Client: The target is flagellar assembly factor FliW from a Candidatus Pacearchaeota archaeon, possibly a single domain of it.

Target sequence: MKVIGFNFNKVSIEKKTEDFKEIKVNAPSIDIRDIKQVKSPVFSMKEDVFEVKFTYSVKYLPDIAEVSLAGSMLLVVDQKVSKELAKEWKNKKVPAEQRLFILNIIVRKATLKAIELEDELNLPTHIHIPTIKEIKDQE

Starting nanobody, numbered sequentially like the target: EVQLVESGGGLVQTGDSLRLSCAASGSDFSNSVMAWFRQAPGKQRELVARVYTPSDIYYADFAKVRFTISRDTAKQTVYLQMSSLRPEDTAVYYCAVFFQARTYWGQGTQVTVSS

Predicted structure:
């Protein structure tokens, strides 16, 4: 199973108030919104391709700001995985192995985009960026 | 508006090399799949090669040895380097881009390989 495309179609950040003394950022909320098989002559007859639509959001409490991202990715899978995905998605489920793969791709791409937006509006990043605590002597 | 413009076709002799180019415009295609197809007279259009990244390339069996696909993401251009051309490579070559679950096609460029 591999990814051959990843695109955002919504990239949004809103700072809802400028007057805040305390700020708490929650862990990102990630949702797989839709999984559909896609047909194209660009792929071989042995390849099944699925479009996975997703959302990624970060909320800054209390109602201070929100990052909202949405997009899609294209997965190339073999026929065994294709049947599992189609079957499980009828019940709005994703098999554990495929779900982990999909979520990790979303996290990798969306975290970078979200941090960029958060920094632009001078919000604390929703993921900790390490601080250098000491500098060792160089000789 | 998405536009795909092929170039580099022409008449060549058996054994010659030829490089096809296709420029894509109308969107940012950085995260697209770009491909070359060909259609010989009286035959169906067939995939020659596709590229997503330099490490994610697929070739049809007939193209694996003699043809090389590549892309320049900054120029939004896909190339097909064809070597050791044979008369059976005579076809209209089409550029294709798969982007956001849609397939876009160029108008095609004629390649003719004489004996």
């Amino acid at each position: 199973m591999k990814v051959i495309g990843f695109n955002f179609n919504k990239v949004s950040i809103e700072k809802k108030t400028e007057d805040f003394k305390e700020i708490k950022v929650n862990a990102p909320s990630i949702d797989i919104r839709d999984i559909k098989q896609v047909k194209s002559p660009v792929f071989s007859m042995k390849e099944d391709v699925f479009e996975v639509k997703f959302t990624y959001s970060v909320k800054y409490l209390p109602d201070i700001a929100e990052v909202s991202l949405a997009g899609s990715m294209l997965l190339v899978v073999d026929q065994k995985v294709s049947k599992e995905l189609a079957k499980e998605w009828k019940n709005k489920k994703v098999p554990a192995e495929q779900r982990l793969f999909i979520l990790n791709i979303i996290v990798r791409k969306a975290t970078l985009k979200a941090i960029e937006l958060e920094d632009e509006l001078n919000l604390p990043t929703h993921i900790h960026i390490p601080t250098i605590k000491e500098i060792k002597d160089q000789e | 508006e998405v536009q795909l413009v092929e170039s580099g076709g022409g008449l060549v002799q058996t054994g010659d090399s030829l490089r096809l180019s296709c420029a894509a415009s109308g969107s940012d295609f950085s995260n697209s799949v770009m491909a070359w197809f060909r259609q010989a007279p009286g035959k169906q259009r067939e995939l020659v090669a596709r590229v997503y990244t330099p490490s994610d390339i697929y070739y049809a069996d007939f193209a694996k040895v003699r043809f090389t696909i590549s892309r320049d993401t900054a120029k939004q251009t896909v190339y097909l380097q064809m070597s050791s051309l044979r008369p059976e490579d005579t076809a209209v070559y089409y550029c294709a881009v798969f982007f956001q679950a849609r397939t876009y096609w160029g108008q095609g460029t004629q390649v003719t390989v004489s004996s």

Consultant: All structures and binding effects here are computed predictions, not measurements.

Client: What does p.Tyr52Val + p.Ala101Lys do in the nanobody?

Consultant: Predicted binding is about unchanged, so the starting design remains the reference. In CDR2, valine keeps contact with target Ile4 but loses tyrosine's hydrogen bond to the target's Gly5 backbone. In CDR3, Lys101 trades target Val38 for a salt bridge with Glu51, near the like-charged Lys53. Gains and losses may cancel.

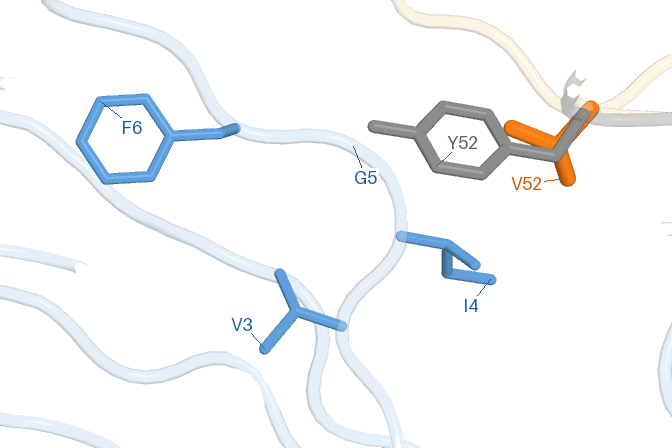
Position 52, p.Tyr52Val, beside target Ile4 and Gly5, with the old side chain gray, the new orange and target residues blue. Here and below, any dashes link polar atoms that lie close in one sampled model; the discussion ignores those that don't recur across predictions.

Client: And p.Tyr52Arg + p.Ala101Phe?

Consultant: That is a poorer predicted binder. Arg52 also retains only target Ile4, while Phe101 rests against target Glu51, Ser72 and Leu74. Without a salt bridge from 101, the loss at 52 may go uncompensated.

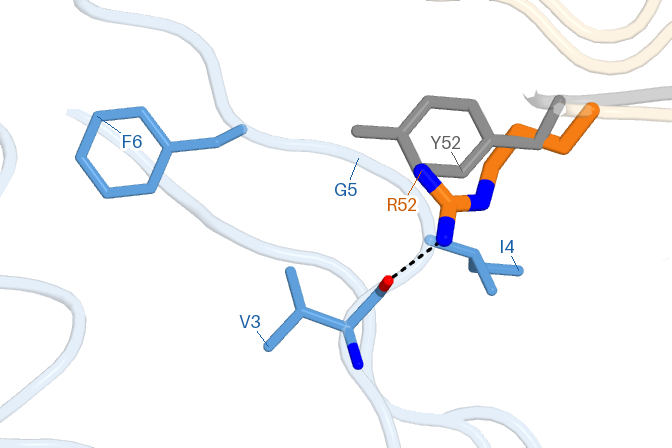
Substitution p.Tyr52Arg beside target Ile4 and Gly5.

Client: What about p.Asp56Gly + p.Phe98Gly?

Consultant: It comes out behind in the prediction, with no reliable binding arrangement. The glycines remove CDR2's salt bridge to target Lys2 and a CDR3 ring nestled among target Val38, Ser40, Val42, Phe43 and Leu74. Either loss could matter.

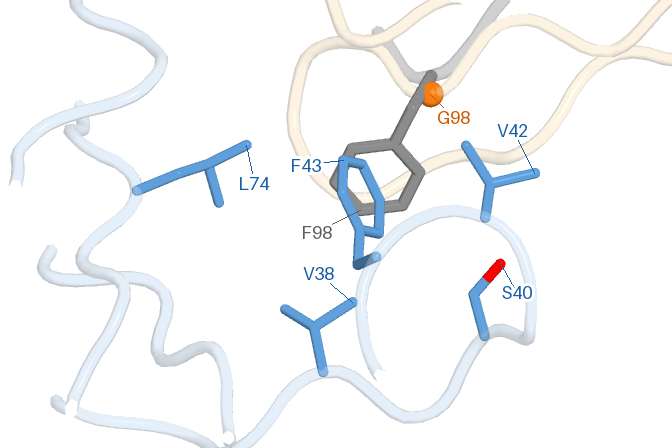
Substitution p.Phe98Gly with target Val38, Ser40, Val42, Phe43 and Leu74.

Client: How does p.Val33Arg + p.Tyr52Pro fare?

Consultant: The modelled interface deteriorates. In CDR1, Arg33 gives up target Ile4 and forms a salt bridge with Glu47, while the binder's Arg50 loses that same partner. Pro52 makes no lasting contact, and binder Asn31 loses its hydrogen bond to the target's Phe6 backbone.

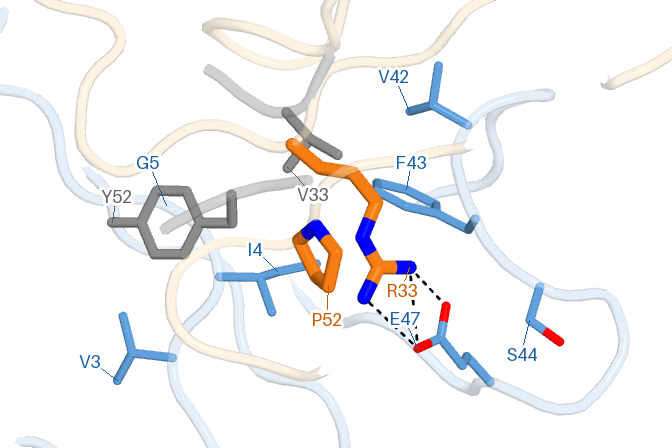
Substitutions p.Val33Arg + p.Tyr52Pro near target Ile4, Gly5, Val42 and Glu47.

Client: Take p.Arg50Ile + p.Thr103Lys.

Consultant: This is predicted to bind far worse, and its placement is uncertain. In the reference, CDR2's Arg50 pairs with target Glu47 and hydrogen-bonds to the Val42 backbone, while CDR3's Thr103 hydrogen-bonds to target Ser40. Isoleucine cannot supply those polar bonds, and lysine may be too long to replace threonine.

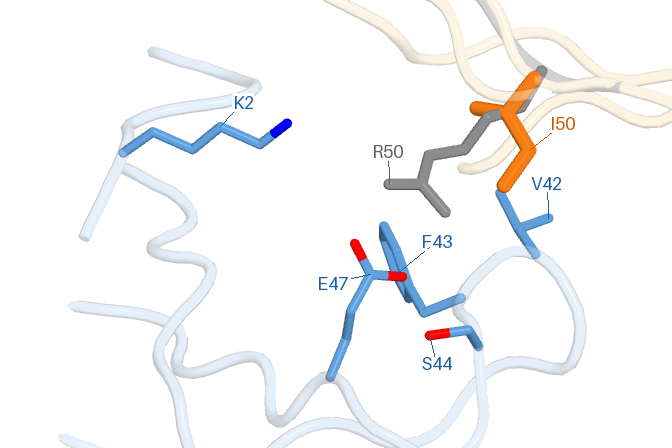
Substitution p.Arg50Ile, overlaid on the reference pose, near target Val42 and Glu47.

Client: What happens with p.Tyr52Trp + p.Asp56Asn?

Consultant: The pair is expected to hurt. Trp52 spans target Val3, Ile4 and Gly5 but lacks the Gly5 hydrogen bond. Neutral Asn56 exchanges the salt bridge with target Lys2 for a bond to the Val3 backbone, and binder Asn31 again lets go of target Phe6. Broader contact apparently cannot cover these losses.

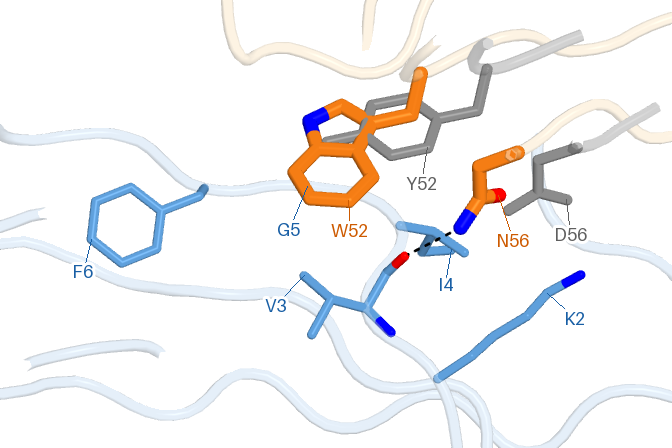
Substitutions p.Tyr52Trp + p.Asp56Asn along target Lys2 to Phe6.

Client: And p.Ala35Leu + p.Phe99Ile?

Consultant: It is predicted to bind worse. Leu35 in CDR1 meets target Val42 as alanine does, and Ile99 in CDR3 sits closer against target Asn7. However, binder Thr103 and framework Trp105 lose target Ser40 and Pro41. The bulkier leucine may push that loop away.

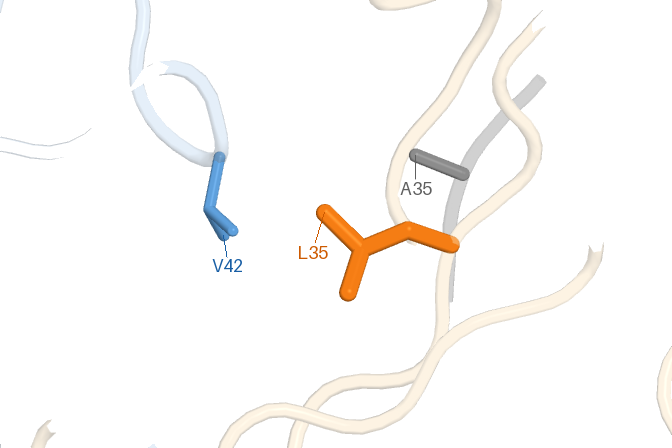
Substitution p.Ala35Leu beside target Val42.

Client: What of p.Val33Ile + p.Arg50Ile?

Consultant: This one falls behind in the prediction. Ile33 adds target Phe43 to Ile4 and Val42. Ile50 touches target Val42 and Ser44 but forfeits arginine's salt bridge and backbone hydrogen bond, which extra hydrophobic contact seemingly fails to replace.

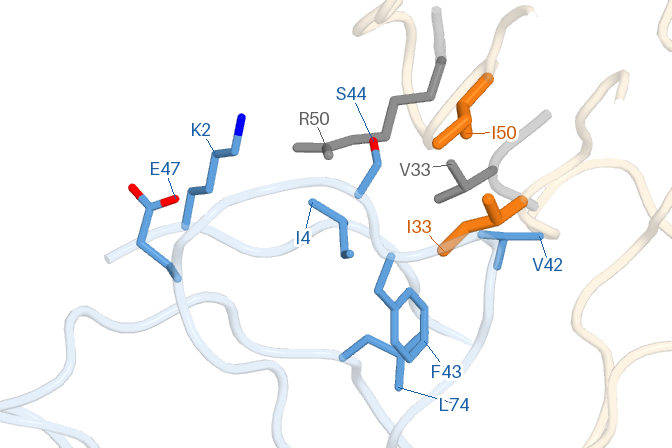
Substitutions p.Val33Ile + p.Arg50Ile near target Ile4, Val42, Phe43 and Glu47.

Client: How about p.Phe98Tyr + p.Phe99Tyr?

Consultant: The modelled interface improves, making this the reference. Tyr98 keeps target Ser40, Phe43 and Leu74, though not Val38 or Val42. Tyr99 lies against target Asn7, which phenylalanine only grazes, and binder Asn31 now bonds backbone to backbone with target Phe6. Hydroxyl-bearing rings may suit this partly polar surface.

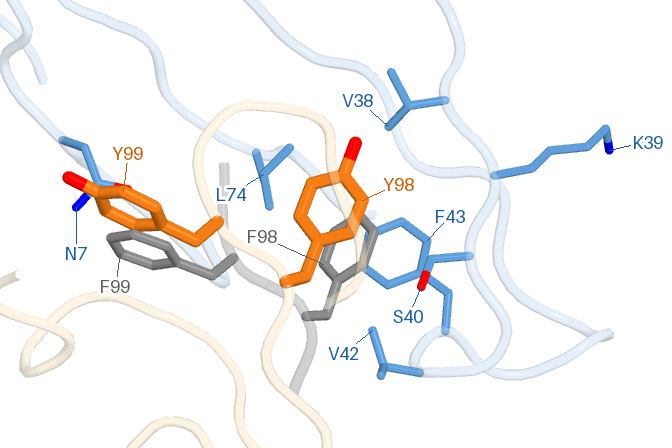
Substitutions p.Phe98Tyr + p.Phe99Tyr with target Asn7, Ser40, Phe43 and Leu74.

Client: From there, p.Ser32Leu + p.Arg50Gln?

Consultant: The prediction stays about level, and the reference stands. Leu32 in CDR1 reaches target Gly5, where serine merely brushes Asn7, and binder Val33 gains a backbone bond with target Ile4. Gln50 loses the salt bridge to target Glu47 but hydrogen-bonds to the Val42 backbone, so that charge pair appears replaceable.

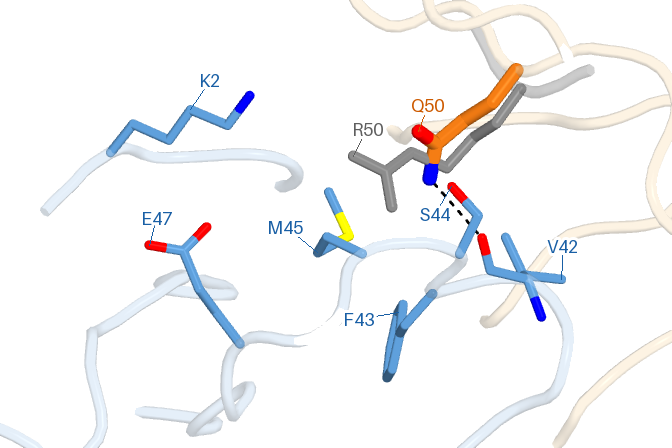
Substitution p.Arg50Gln near target Val42 and Glu47.

Client: What does p.Ser32Lys + p.Tyr99Phe give?

Consultant: A poorer predicted binder. Lys32 hydrogen-bonds to target Asn7, but Phe99 slips off that residue, and binder Asn31's backbone pairing with target Phe6 reverts to the earlier hydrogen bond. This suggests, without isolating it, a role for Tyr99.

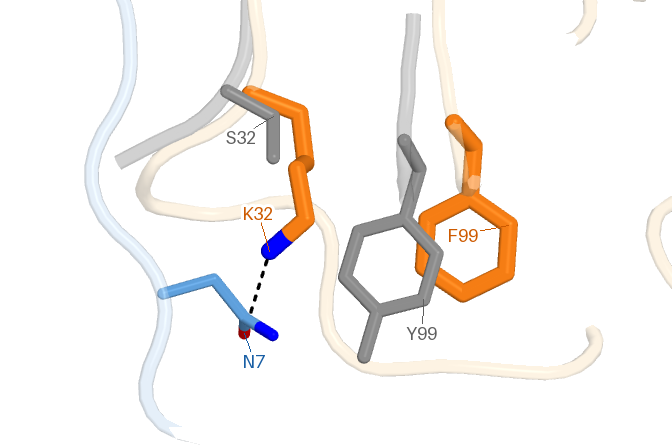
Substitutions p.Ser32Lys + p.Tyr99Phe around target Asn7.

Client: And p.Phe29Leu + p.Ala101Ser?

Consultant: It comes out ahead in the prediction and becomes the reference. Alanine scarcely reaches target Glu51, whereas Ser101 bonds to it through both side chain and backbone, a natural match for a carboxylate. Binder Tyr52 also regains its bond to target Gly5. Neither residue at CDR1 position 29 holds the target, so any contribution there is unexplained.

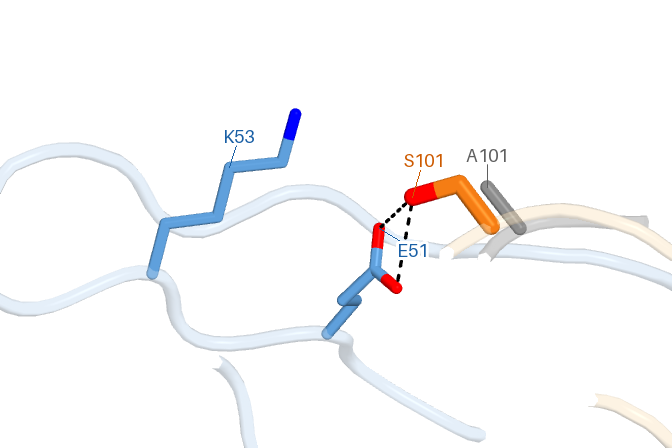
Substitution p.Ala101Ser beside target Glu51 and Lys53.

Client: What about p.Val33Thr + p.Tyr52Gln?

Consultant: The modelled interface deteriorates sharply. Thr33 brings a hydroxyl to the hydrophobic target residues Val42 and Phe43. Gln52 bonds to the target's Ile4 backbone but abandons Val3 and Gly5, and binder Asn31 loses its pairing with target Phe6. Added polarity may be costly here.

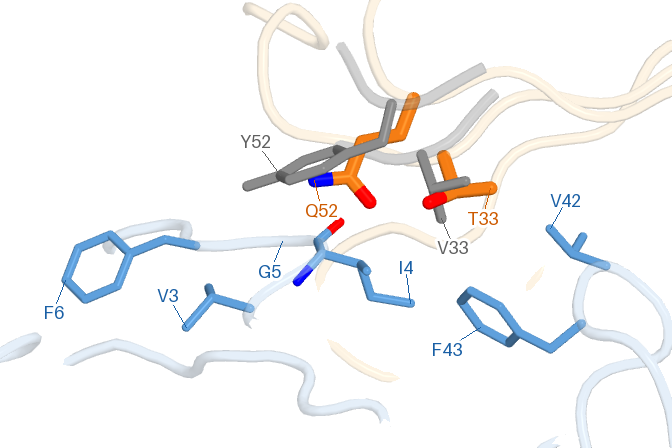
Substitutions p.Val33Thr + p.Tyr52Gln near target Ile4, Gly5, Val42 and Phe43.

Client: How does p.Asn31Phe + p.Ala35Ser do?

Consultant: It lands far behind in the prediction. Phe31 preserves the backbone bond with target Phe6, and Ser35, like alanine, just skims target Val42. Only binder Arg50's contact with Val42 disappears, so the contacts don't explain so large a drop.

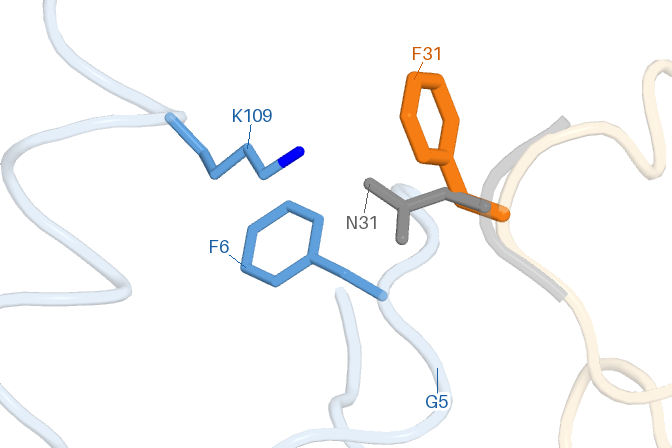
Substitution p.Asn31Phe near target Gly5, Phe6 and Lys109.

Client: And p.Tyr58Arg + p.Gln100Leu?

Consultant: That is predicted to bind better and becomes the reference. In CDR2, Arg58 reaches target Met45, despite the nearby positive Lys2, where tyrosine has no stable contact. In CDR3, Leu100 swaps a hydrogen bond to the target's Phe8 backbone for contact with Asn7 and Asn9. Binder Asn31 also gains bonds to target Phe6 and Asn7. Wider coverage may explain the gain.

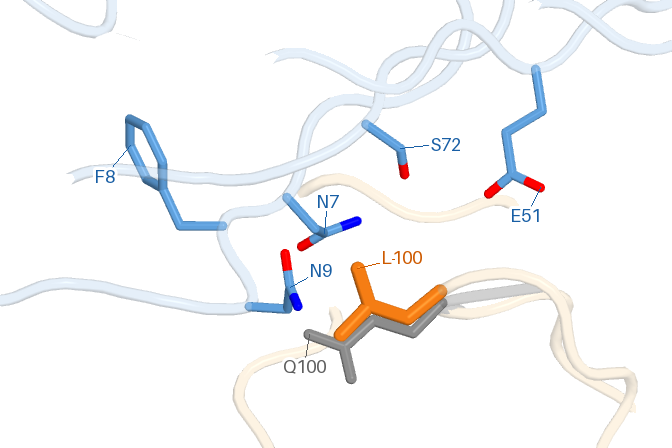
Substitution p.Gln100Leu beside target Asn7, Phe8 and Asn9.

Client: What happens with p.Tyr52Trp + p.Leu100Gly?

Consultant: It is expected to hurt greatly. Trp52 adds target Val3 and shifts its hydrogen bond from the Gly5 backbone to Ile4. Gly100 leaves target Asn7 and Asn9, and binder Asn31 loses much of its hold on target Phe6 and Asn7. The grip on this strand probably loosens from both changes.

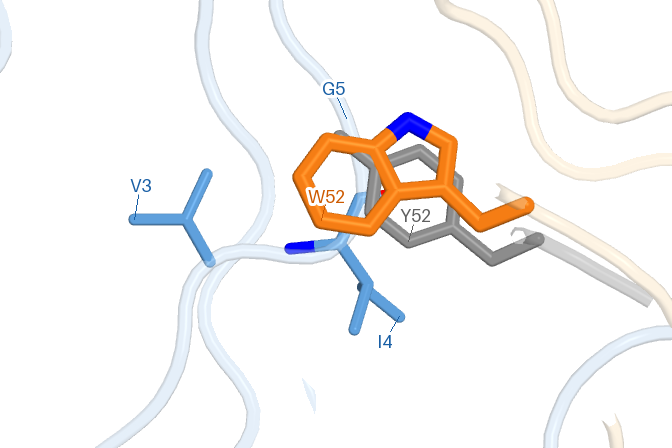
Substitution p.Tyr52Trp along target Val3, Ile4 and Gly5.

Client: Which design is best overall?

Consultant: The one carrying p.Phe29Leu + p.Tyr58Arg + p.Phe98Tyr + p.Phe99Tyr + p.Gln100Leu + p.Ala101Ser. It is a far better predicted binder than the start, with a confidently modelled interface.

Its sequence is: EVQLVESGGGLVQTGDSLRLSCAASGSDLSNSVMAWFRQAPGKQRELVARVYTPSDIRYADFAKVRFTISRDTAKQTVYLQMSSLRPEDTAVYYCAVYYLSRTYWGQGTQVTVSS

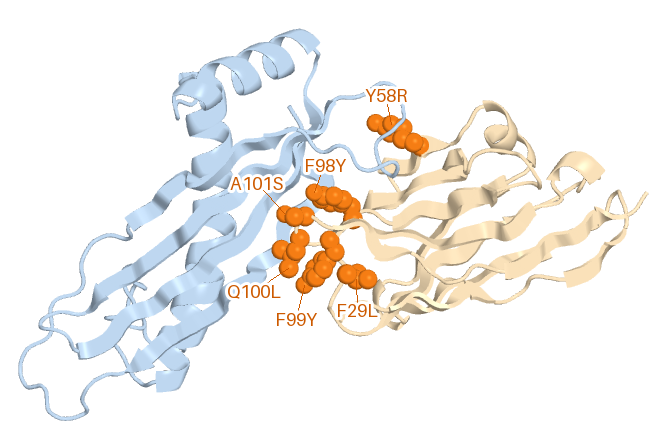
The final complex, with target pale blue, binder pale orange and side chains differing from the start as orange spheres.

Client: So what does this target want from a binder?

Consultant: Along the target's strand from Lys2 to Asn9, the predictions favor binder Asp56 for a salt bridge, Tyr52 and Asn31 for backbone hydrogen bonds, and Tyr99 and Leu100 covering Asn7. Around the target's loop from Val38 to Glu47, they favor hydrophobic Val33, small Ala35, aromatic Tyr98, hydrogen-bonding Thr103 and framework Phe37 and Trp105, with a long polar side chain at 50 and Arg58 against target Met45. Target Glu51 suits a hydrogen-bond donor such as binder Ser101.

They disfavor designs with glycine replacing contacting side chains, isoleucine at 50, polar residues at 33, leucine or serine at 35, or phenylalanine at 31, and no replacement for Tyr52 comes out ahead. Because the substitutions come in pairs, each single-position preference remains an inference.